Client: The target is inositol-1-monophosphatase from Alphaproteobacteria.

Target sequence: MTVGLPPSLKVEALIREVAAAEIMPRWKSLSSDEKWEKRPGSVVTAADLAAEKILAQELPALLSNSVVVGEEMIESDPDLLGLLDNDAPVWVLDPVDGTSNFAKGSSDFGVMVALVLKRKTIAGWIFRPVDDDIYTCELGAGSFLNGERLEISPSPRLLADMEGSLGGYLRRKTDLPSNFSRVTSTHCIAVDYCALVIGEIHFAHYRGVRAWDHAAGWLLHSEAGGYNRCLDDSEYLAGKPGQGGILLATDREAWEMLRDPIQNALRAFK

Starting minibinder: SEAKAKVALLDEVFALVDKGDEDGAVKAIRDAIAKNPKLKKLMKDIAKRPLETLRGTEGTTALAIREALQ

Modelled complex:
């Protein structure tokens, strides 16, 4: 039995309208009772909750027998991650990726939606509301920005000439190889995935690979011709990543060049 | 809700295209835009994809949207 994909036009319309109704009116307009910390350093806003609620209500109507899990739903009930093992398609949501940036009035945030079957993403959407840019991908059909096909070009062949995104766990270490001197961070995984597929950065590494942060971006990067694997050389699976986190690069040669320096830096981090 | 209404329009349009009633689809879009001009931007945004990147009846739907916007 083949699982059909929903029309991307319907999914795109829903994401755009949820952002317009629930996210953008609150950007730079949050009252103090519309934001709080779930845990120290972990921010949530009314925009996150409102957007997740509407997407969770409306997405199942677009694909028969599909179910929804979102970041905030899983925070309340971690057992929901088990739905990723089922035969039913699962919508995986991060309605406002980069919530801390959003709460501070930065434009570095995005909406992430993935359709996942047996832990593998089969369709993905990343919407940048401030820029009005929508990134789309379907397994075997490619990646697009606003309907224009994306193709990742090979990075420079010297590590010192590459630009990338690494978490603070590596940027703050004095034993990071000096050839990583051109490393930045937006503090927003959605923005990093967009930057990867339009060629603004050549690589990224993440230790934490939660499904709602990576399921859409993994497919977007892969279908744009990028090369990514977990550091143990396994394929990323939603909610069940391999060892060492995910490393994303422009191609296999670049990935192989990056792997050992990053692995060595992570070992020294311990 | 405005998001729900806009998606419901697309459900109606896809259903008409699926039946081969493309003239009905164009009319439904035009009627909806007349009642809510904000739909025009949404329709323009979702229909701009190159047709070769669309599956099944999405291409026909995009063409109906483009015609309705003329």
């Amino acid at each position: 039995m083949t699982v059909g994909l929903p029309p991307s036009l319907k999914v795109e319309a829903l994401i755009r309208e949820v952002a317009a109704a629930e996210i953008m009116p609150r950007w730079k307009s949050l009252s103090s009772d519309e934001k709080w910390e779930k845990r120290p350093g972990s921010v949530v806003t009314a925009a996150d909750l409102a957007a997740e609620k509407i997407l969770a209500q409306e997405l199942p109507a677009l694909l028969s027998n599909s179910v929804v899990v979102g970041e905030e739903m899983i925070e309340s009930d971690p057992d929901l991650l088990g739905l990723l093992d089922n035969d039913a398609p699962v919508w995986v949501l991060d309605p406002v990726d980069g919530t801390s940036n959003f709460a501070k009035g930065s434009s570095d945030f995005g909406v992430m939606v993935a359709l996942v079957l047996k832990r593998k993403t089969i369709a993905g959407w990343i919407f940048r509301p401030v820029d009005d840019d929508i990134y789309t991908c379907e397994l075997g059909a490619g990646s697009f920005l606003n309907g224009e096909r994306l193709e990742i070009s090979p990075s420079p062949r010297l590590l010192a000439d590459m630009e990338g995104s690494l978490g603070g766990y590596l940027r703050r270490k004095t034993d990071l190889p000096s050839n990583f001197s051109r490393v930045t961070s937006t503090h927003c995984i959605a923005v990093d995935y967009c930057a990867l597929v339009i060629g603004e950065i050549h690589f990224a590494h993440y230790r934490g690979v939660r499904a709602w942060d990576h399921a859409a971006g993994w497919l977007l990067h892969s279908e744009a011709g990028g090369y990514n694997r977990c550091l143990d050389d396994s394929e990323y699976l939603a909610g069940k990543p391999g060892q060492g986190g995910i490393l994303l690069a422009t191609d296999r040669e670049a990935w192989e060049m990056l792997r050992d320096p990053i692995q060595n830096a992570l070992r020294a981090f311990k | 809700s405005e998001a729900k209404a806009k998606v419901a329009l697309l459900d109606e349009v896809f259903a008409l295209v699926d039946k081969g009633d493309e003239d009905g689809a164009v009319k439904a879009i035009r009627d909806a835009i007349a009642k809510n001009p904000k739909l025009k931007k949404l329709m323009k945004d979702i229909a701009k994809r190159p047709l070769e990147t669309l599956r099944g009846t999405e291409g026909t739907t995009a063409l109906a949207i483009r015609e309705a916007l003329q």

Consultant: Every structure and binding outcome here comes from computation, not experiment.

Client: Is the binder's E58D variant predicted to strengthen or weaken binding?

Consultant: Predicted to weaken it, so the start remains our working design. Binder E58 hydrogen-bonds to the backbone of target S8 and L9. The shorter aspartate still rests against target P7 and L9 but loses the L9 hydrogen bond, and binder R49 loses its salt bridge to target E12. These losses may outweigh new packing of binder F14 and T61 against target L9.

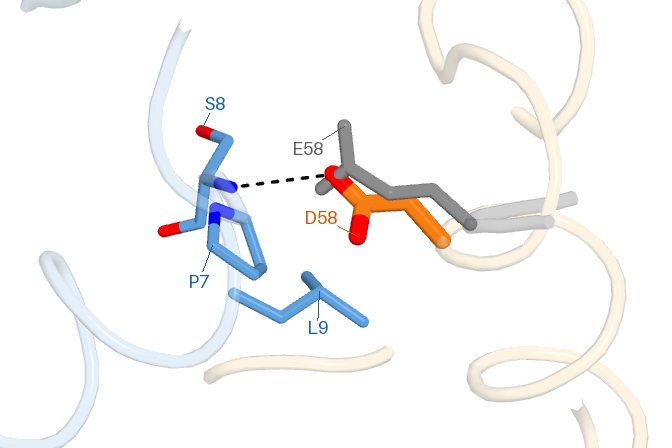
E58D beside target P7, S8 and L9, with the old side chain gray, the new one orange and target residues blue. Here and below, any dashes link polar atoms that lie close in one sampled model; a bond that most other predictions lack is treated as absent in the text.

Client: Does L10F undermine what the working design does well?

Consultant: Yes, predicted binding falls, so leucine stays. Binder L10 lies against target K10, whereas the phenylalanine variant has no reliable placement. The larger ring may not fit.

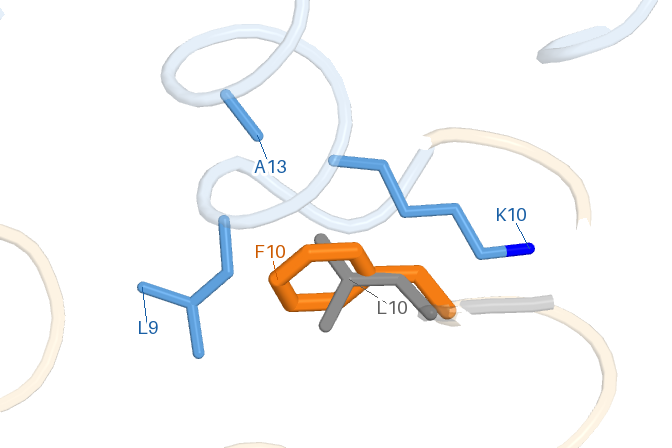
L10F near target L9, K10 and A13.

Client: Would K4R and K6H together be worth keeping?

Consultant: Yes, predicted binding improves, and both enter the working design. Binder position 4 trades packing against target E58 for glancing contact with target E17 and A21. Binder position 6 gives up packing and a salt bridge with target E17 to rest on target A13.

The whole binder shifts: its A3 meets target R16, its V7 moves from target L14 to A13 and E17, and its L10 and D11 lose their hold on target K10. The new seating may explain the gain, but neither change can be credited alone.

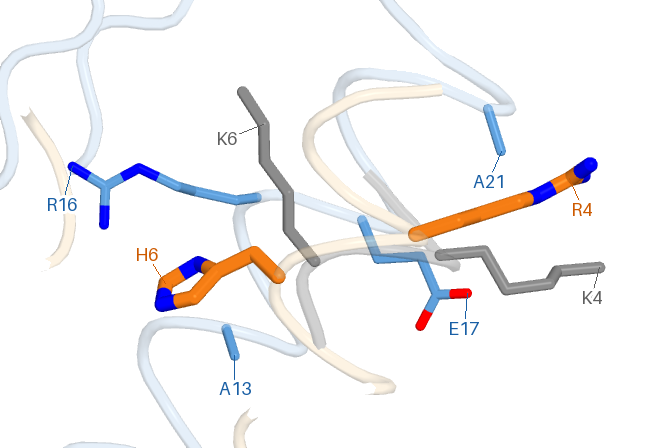
K4R and K6H near target A13, R16, E17 and A21, with the old binder laid onto the new pose.

Client: For my report, what is the expected effect of F14D with R55E?

Consultant: Expected to diminish binding greatly, so neither is kept. Binder F14 leans on target K10, while binder R55 contacts target L5 and forms a salt bridge with target E138. The variant has no dependable pose. Losing the aromatic ring, putting an acid beside target E138, or both could be responsible.

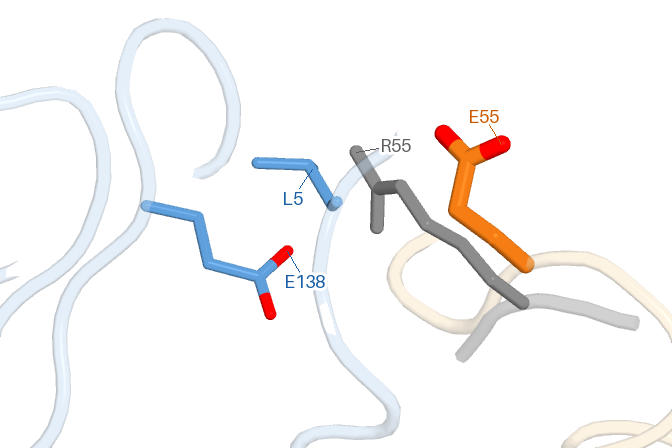
R55E with target L5 and E138.

Client: Is D11R predicted to strengthen or weaken binding?

Consultant: Predicted to strengthen it, and it is carried forward. Binder D11 only grazes target K10, but arginine forms a salt bridge with target E17. Binder V7 gains target R16 and binder F14 gains target L9 and A13, while binder A3 leaves target R16 and binder H6 and V7 leave target A13. Replacing an acid near a target glutamate plausibly helps.

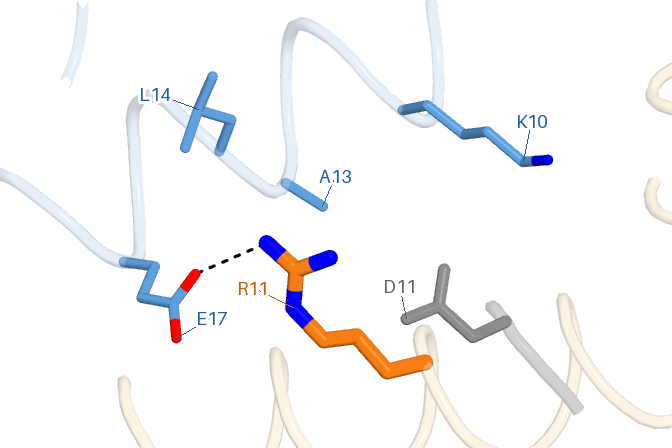
D11R among target K10, A13, L14 and E17.

Client: Does R11Q undermine the working design?

Consultant: No, it keeps pace in the predictions, though R11 stays. Glutamine loses the bridge to target E17 and makes no lasting contact. That suggests the previous gain owes more to removing aspartate than to forming the bridge.

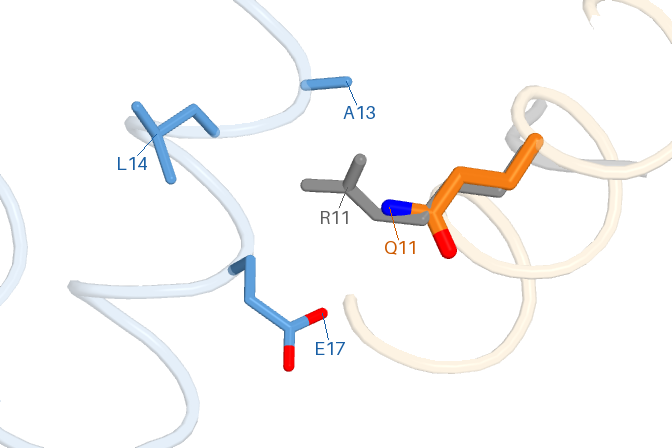
R11Q near target A13, L14 and E17.

Client: If R55L were adopted, would it be worth keeping?

Consultant: No, predicted binding declines sharply. Binder R55 lies along target L5 and P6 and pairs with target E138; with leucine, the binder cannot be placed confidently. A hydrophobic side chain apparently cannot replace arginine's reach and charge.

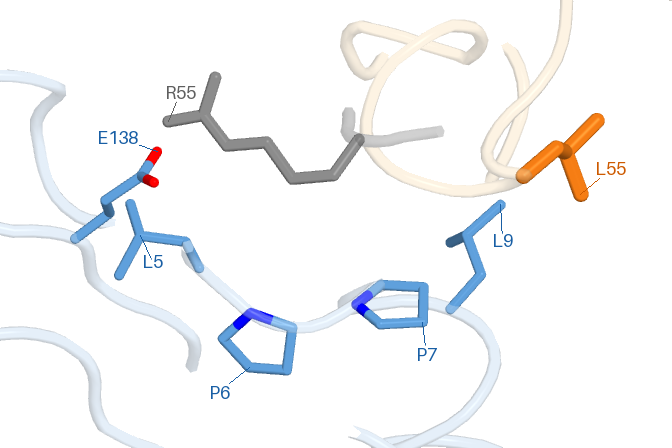
R55L laid onto the earlier design's pose, near target L5, P6 and E138.

Client: What is the expected effect of E58D on the current working design?

Consultant: Expected to enhance binding, and this time it is kept. Binder E58 hydrogen-bonds to the backbone of target S8, L9 and K10. Aspartate loses the K10 bond but retains the others, along with packing against target P7 and L9. Binder T61 replaces binder L54 against target L9.

Unlike before, the hydrogen bond to target L9 and binder R49's salt bridge both survive. The intervening changes may have seated the binder so that a shorter acid fits.

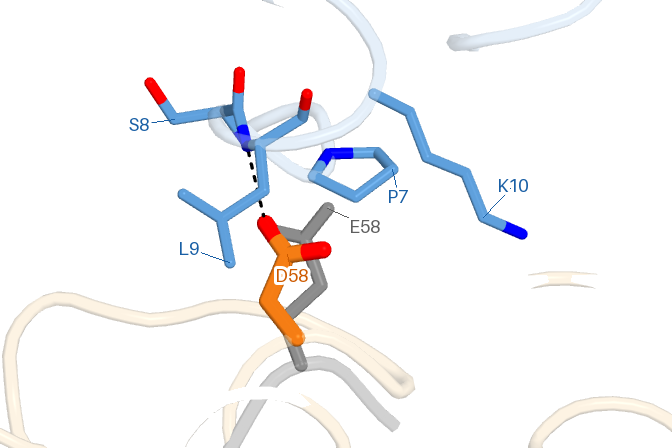
E58D alongside target P7, S8, L9 and K10.

Client: Is E22K predicted to strengthen or weaken binding?

Consultant: Neither; predicted binding stays about the same, and E22 remains. Neither residue at this spot in the binder's second helix touches the target consistently, which probably explains why reversing the charge matters so little.

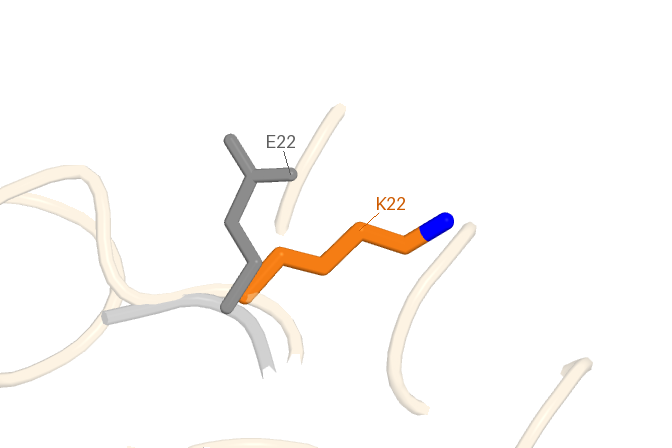
E22K, with no target residue close enough to be drawn.

Client: Does V7Y undermine what the working design does well?

Consultant: Yes, modelled binding drops steeply, so valine stays. Binder V7, in the first helix, sits against target R16 and E17. Tyrosine keeps target E17 but exchanges R16 for A13. Its bulk may disturb how the helices meet.

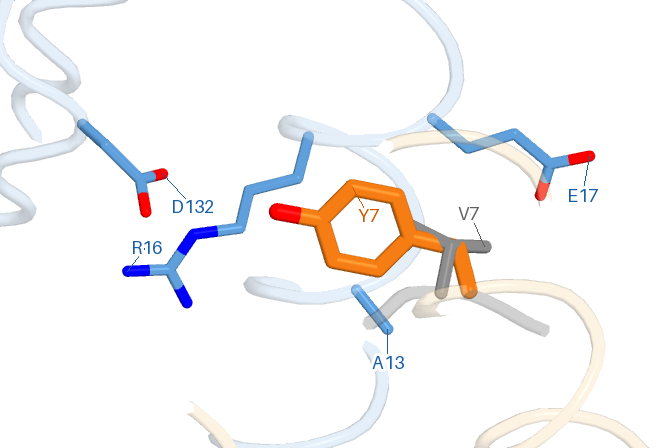
V7Y among target A13, R16, E17 and D132.

Client: Would I46L be worth keeping?

Consultant: No, predicted binding is far poorer. Binder I46, in the third helix, presses against target L9, whereas leucine only brushes target L9 and E12. The two are equal in size, so the position of the branch seems to matter.

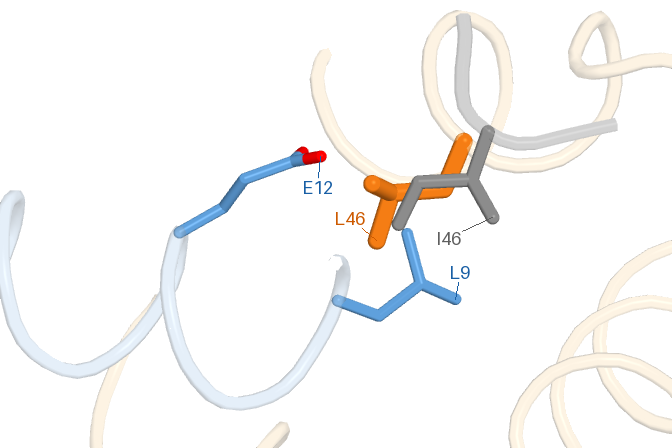
I46L beside target L9 and E12.

Client: In short, what is the expected effect of R49M with T57S?

Consultant: Expected to diminish binding greatly, so both are dropped. Binder R49, in a loop, pairs with target E12 and rests on target G147, while binder T57 merely skims target K10. No trustworthy pose emerges for the variant. Losing the salt bridge is a plausible cause, but the two changes are not separated here.

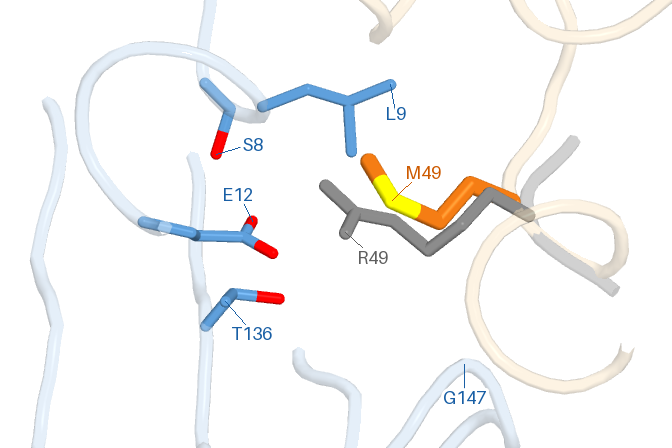
R49M laid onto the earlier design's pose, near target L9, E12 and G147.

Client: Are R4K and V7T together predicted to strengthen or weaken binding?

Consultant: Predicted to weaken it, so the working design stands. Binder R4 now hydrogen-bonds to the backbone of target A20, while lysine finds no stable contact. At binder position 7, the more polar threonine keeps target E17 but loses R16. Either loss could contribute.

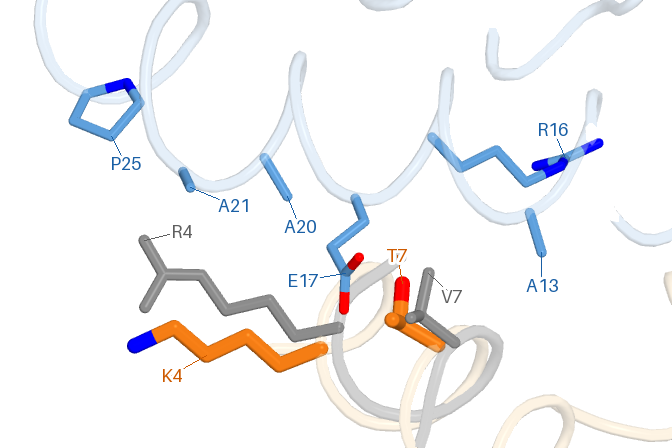
R4K and V7T near target R16, E17 and A20.

Client: Does R11E undermine the working design?

Consultant: Yes, computed binding weakens, and R11 stays. Glutamate loses the bridge to target E17 and has no steady partner. Since glutamine loses that bridge harmlessly, the likelier problem is negative charge near target E17.

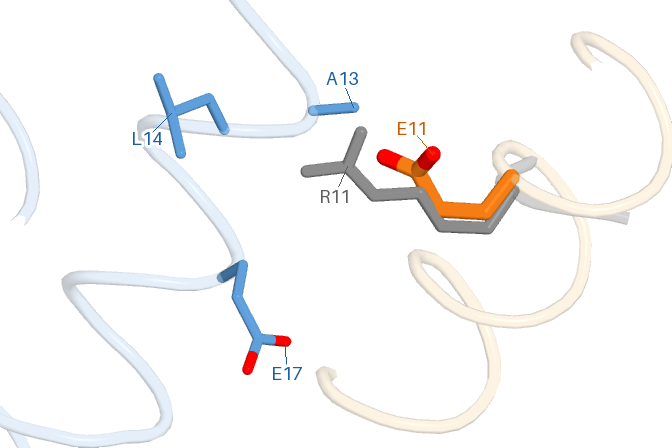
R11E near target A13, L14 and E17.

Client: If D58N were adopted, would it be worth keeping?

Consultant: No, predicted binding declines heavily. Asparagine preserves packing against target P7 and L9, and binder L54 regains target L9, but the hydrogen bonds to the backbone of target S8 and L9 vanish. Those residues begin a helix, where exposed backbone NH groups probably favor a carboxylate over a neutral amide.

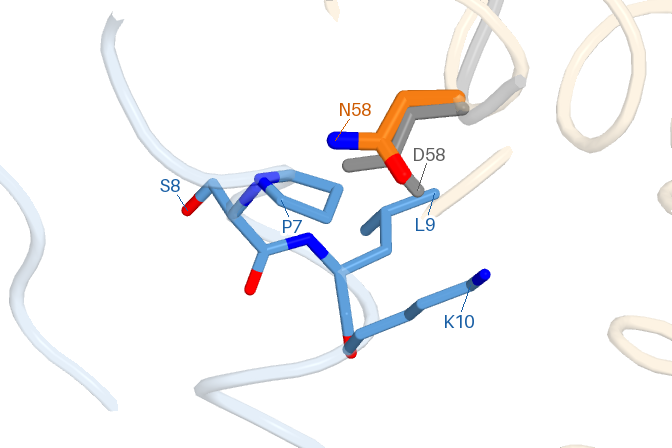
D58N beside target P7, S8, L9 and K10.

Client: For my report, what is the expected effect of H6K?

Consultant: Expected to enhance binding, so it joins the working design. Binder H6 has no persistent contact by now. Lysine forms a salt bridge with target D132, apparently outweighing its closeness to the positive target R16, and binder L54 returns to target L9. This restores the starting residue, but with a different partner.

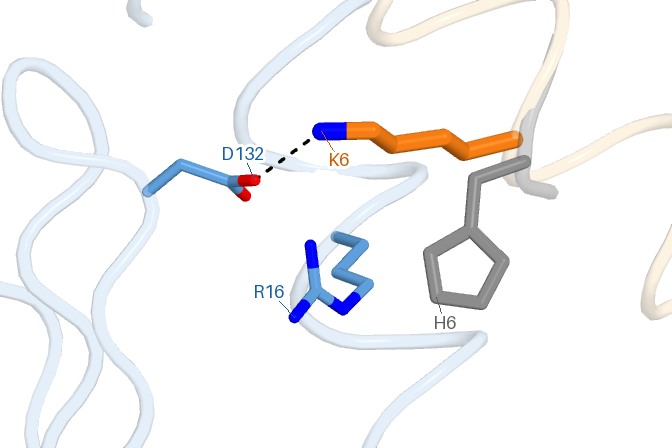
H6K with target R16 and D132.

Client: Is R49W predicted to strengthen or weaken binding?

Consultant: Predicted to weaken it severely, so arginine stays. Binder R49 bridges to target E12 and contacts target G147, while the tryptophan variant has no reliable pose. A bulky neutral ring seems a poor substitute for a flexible positive side chain.

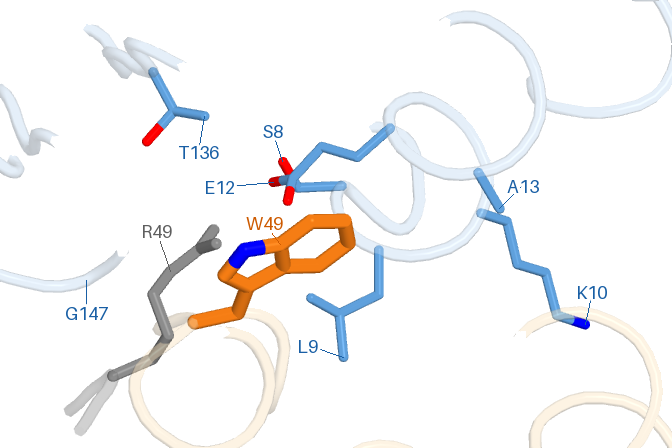
R49W laid onto the earlier design's pose, near target L9, E12 and G147.

Client: Which design is best overall?

Consultant: The one carrying K4R, D11R and E58D, with lysine restored at position 6. Its predicted binding is far better than the start's, and its interface is modelled with confidence.

Final sequence: SEARAKVALLREVFALVDKGDEDGAVKAIRDAIAKNPKLKKLMKDIAKRPLETLRGTDGTTALAIREALQ

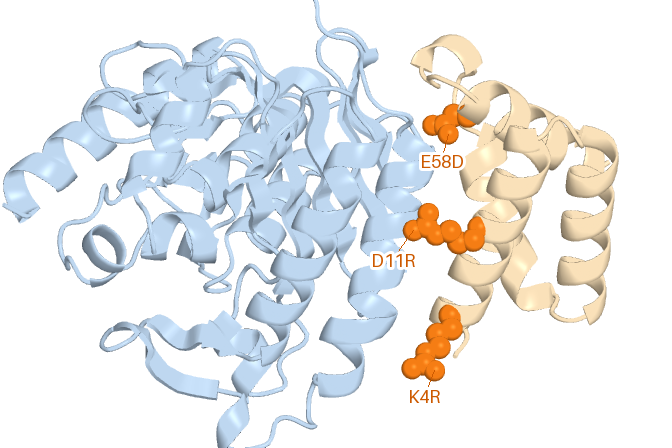
The final complex, with the target pale blue, the binder pale orange and the K4R, D11R and E58D side chains as orange spheres.

Client: What does this target want from a binder?

Consultant: The predictions favor arginines at binder positions 49 and 55, facing target E12 and E138, and an acid at binder position 58 against the backbone of target S8 and L9. Aspartate is preferred there in the later pose, glutamate in the starting one.

They also favor close packing: binder I46 against target L9, compact V7 against target R16 and E17, and binder L10 against target A13. Binder F14 covers target L9, K10 and A13, although its contribution is never isolated. In the final pose, lysine suits binder position 6, near target D132, while position 11 accepts arginine or glutamine.

On the binder, the predictions argue against acids at 11, aromatic rings at 7 or 10, leucine at 46, a neutral amide at 58, and giving up either loop arginine.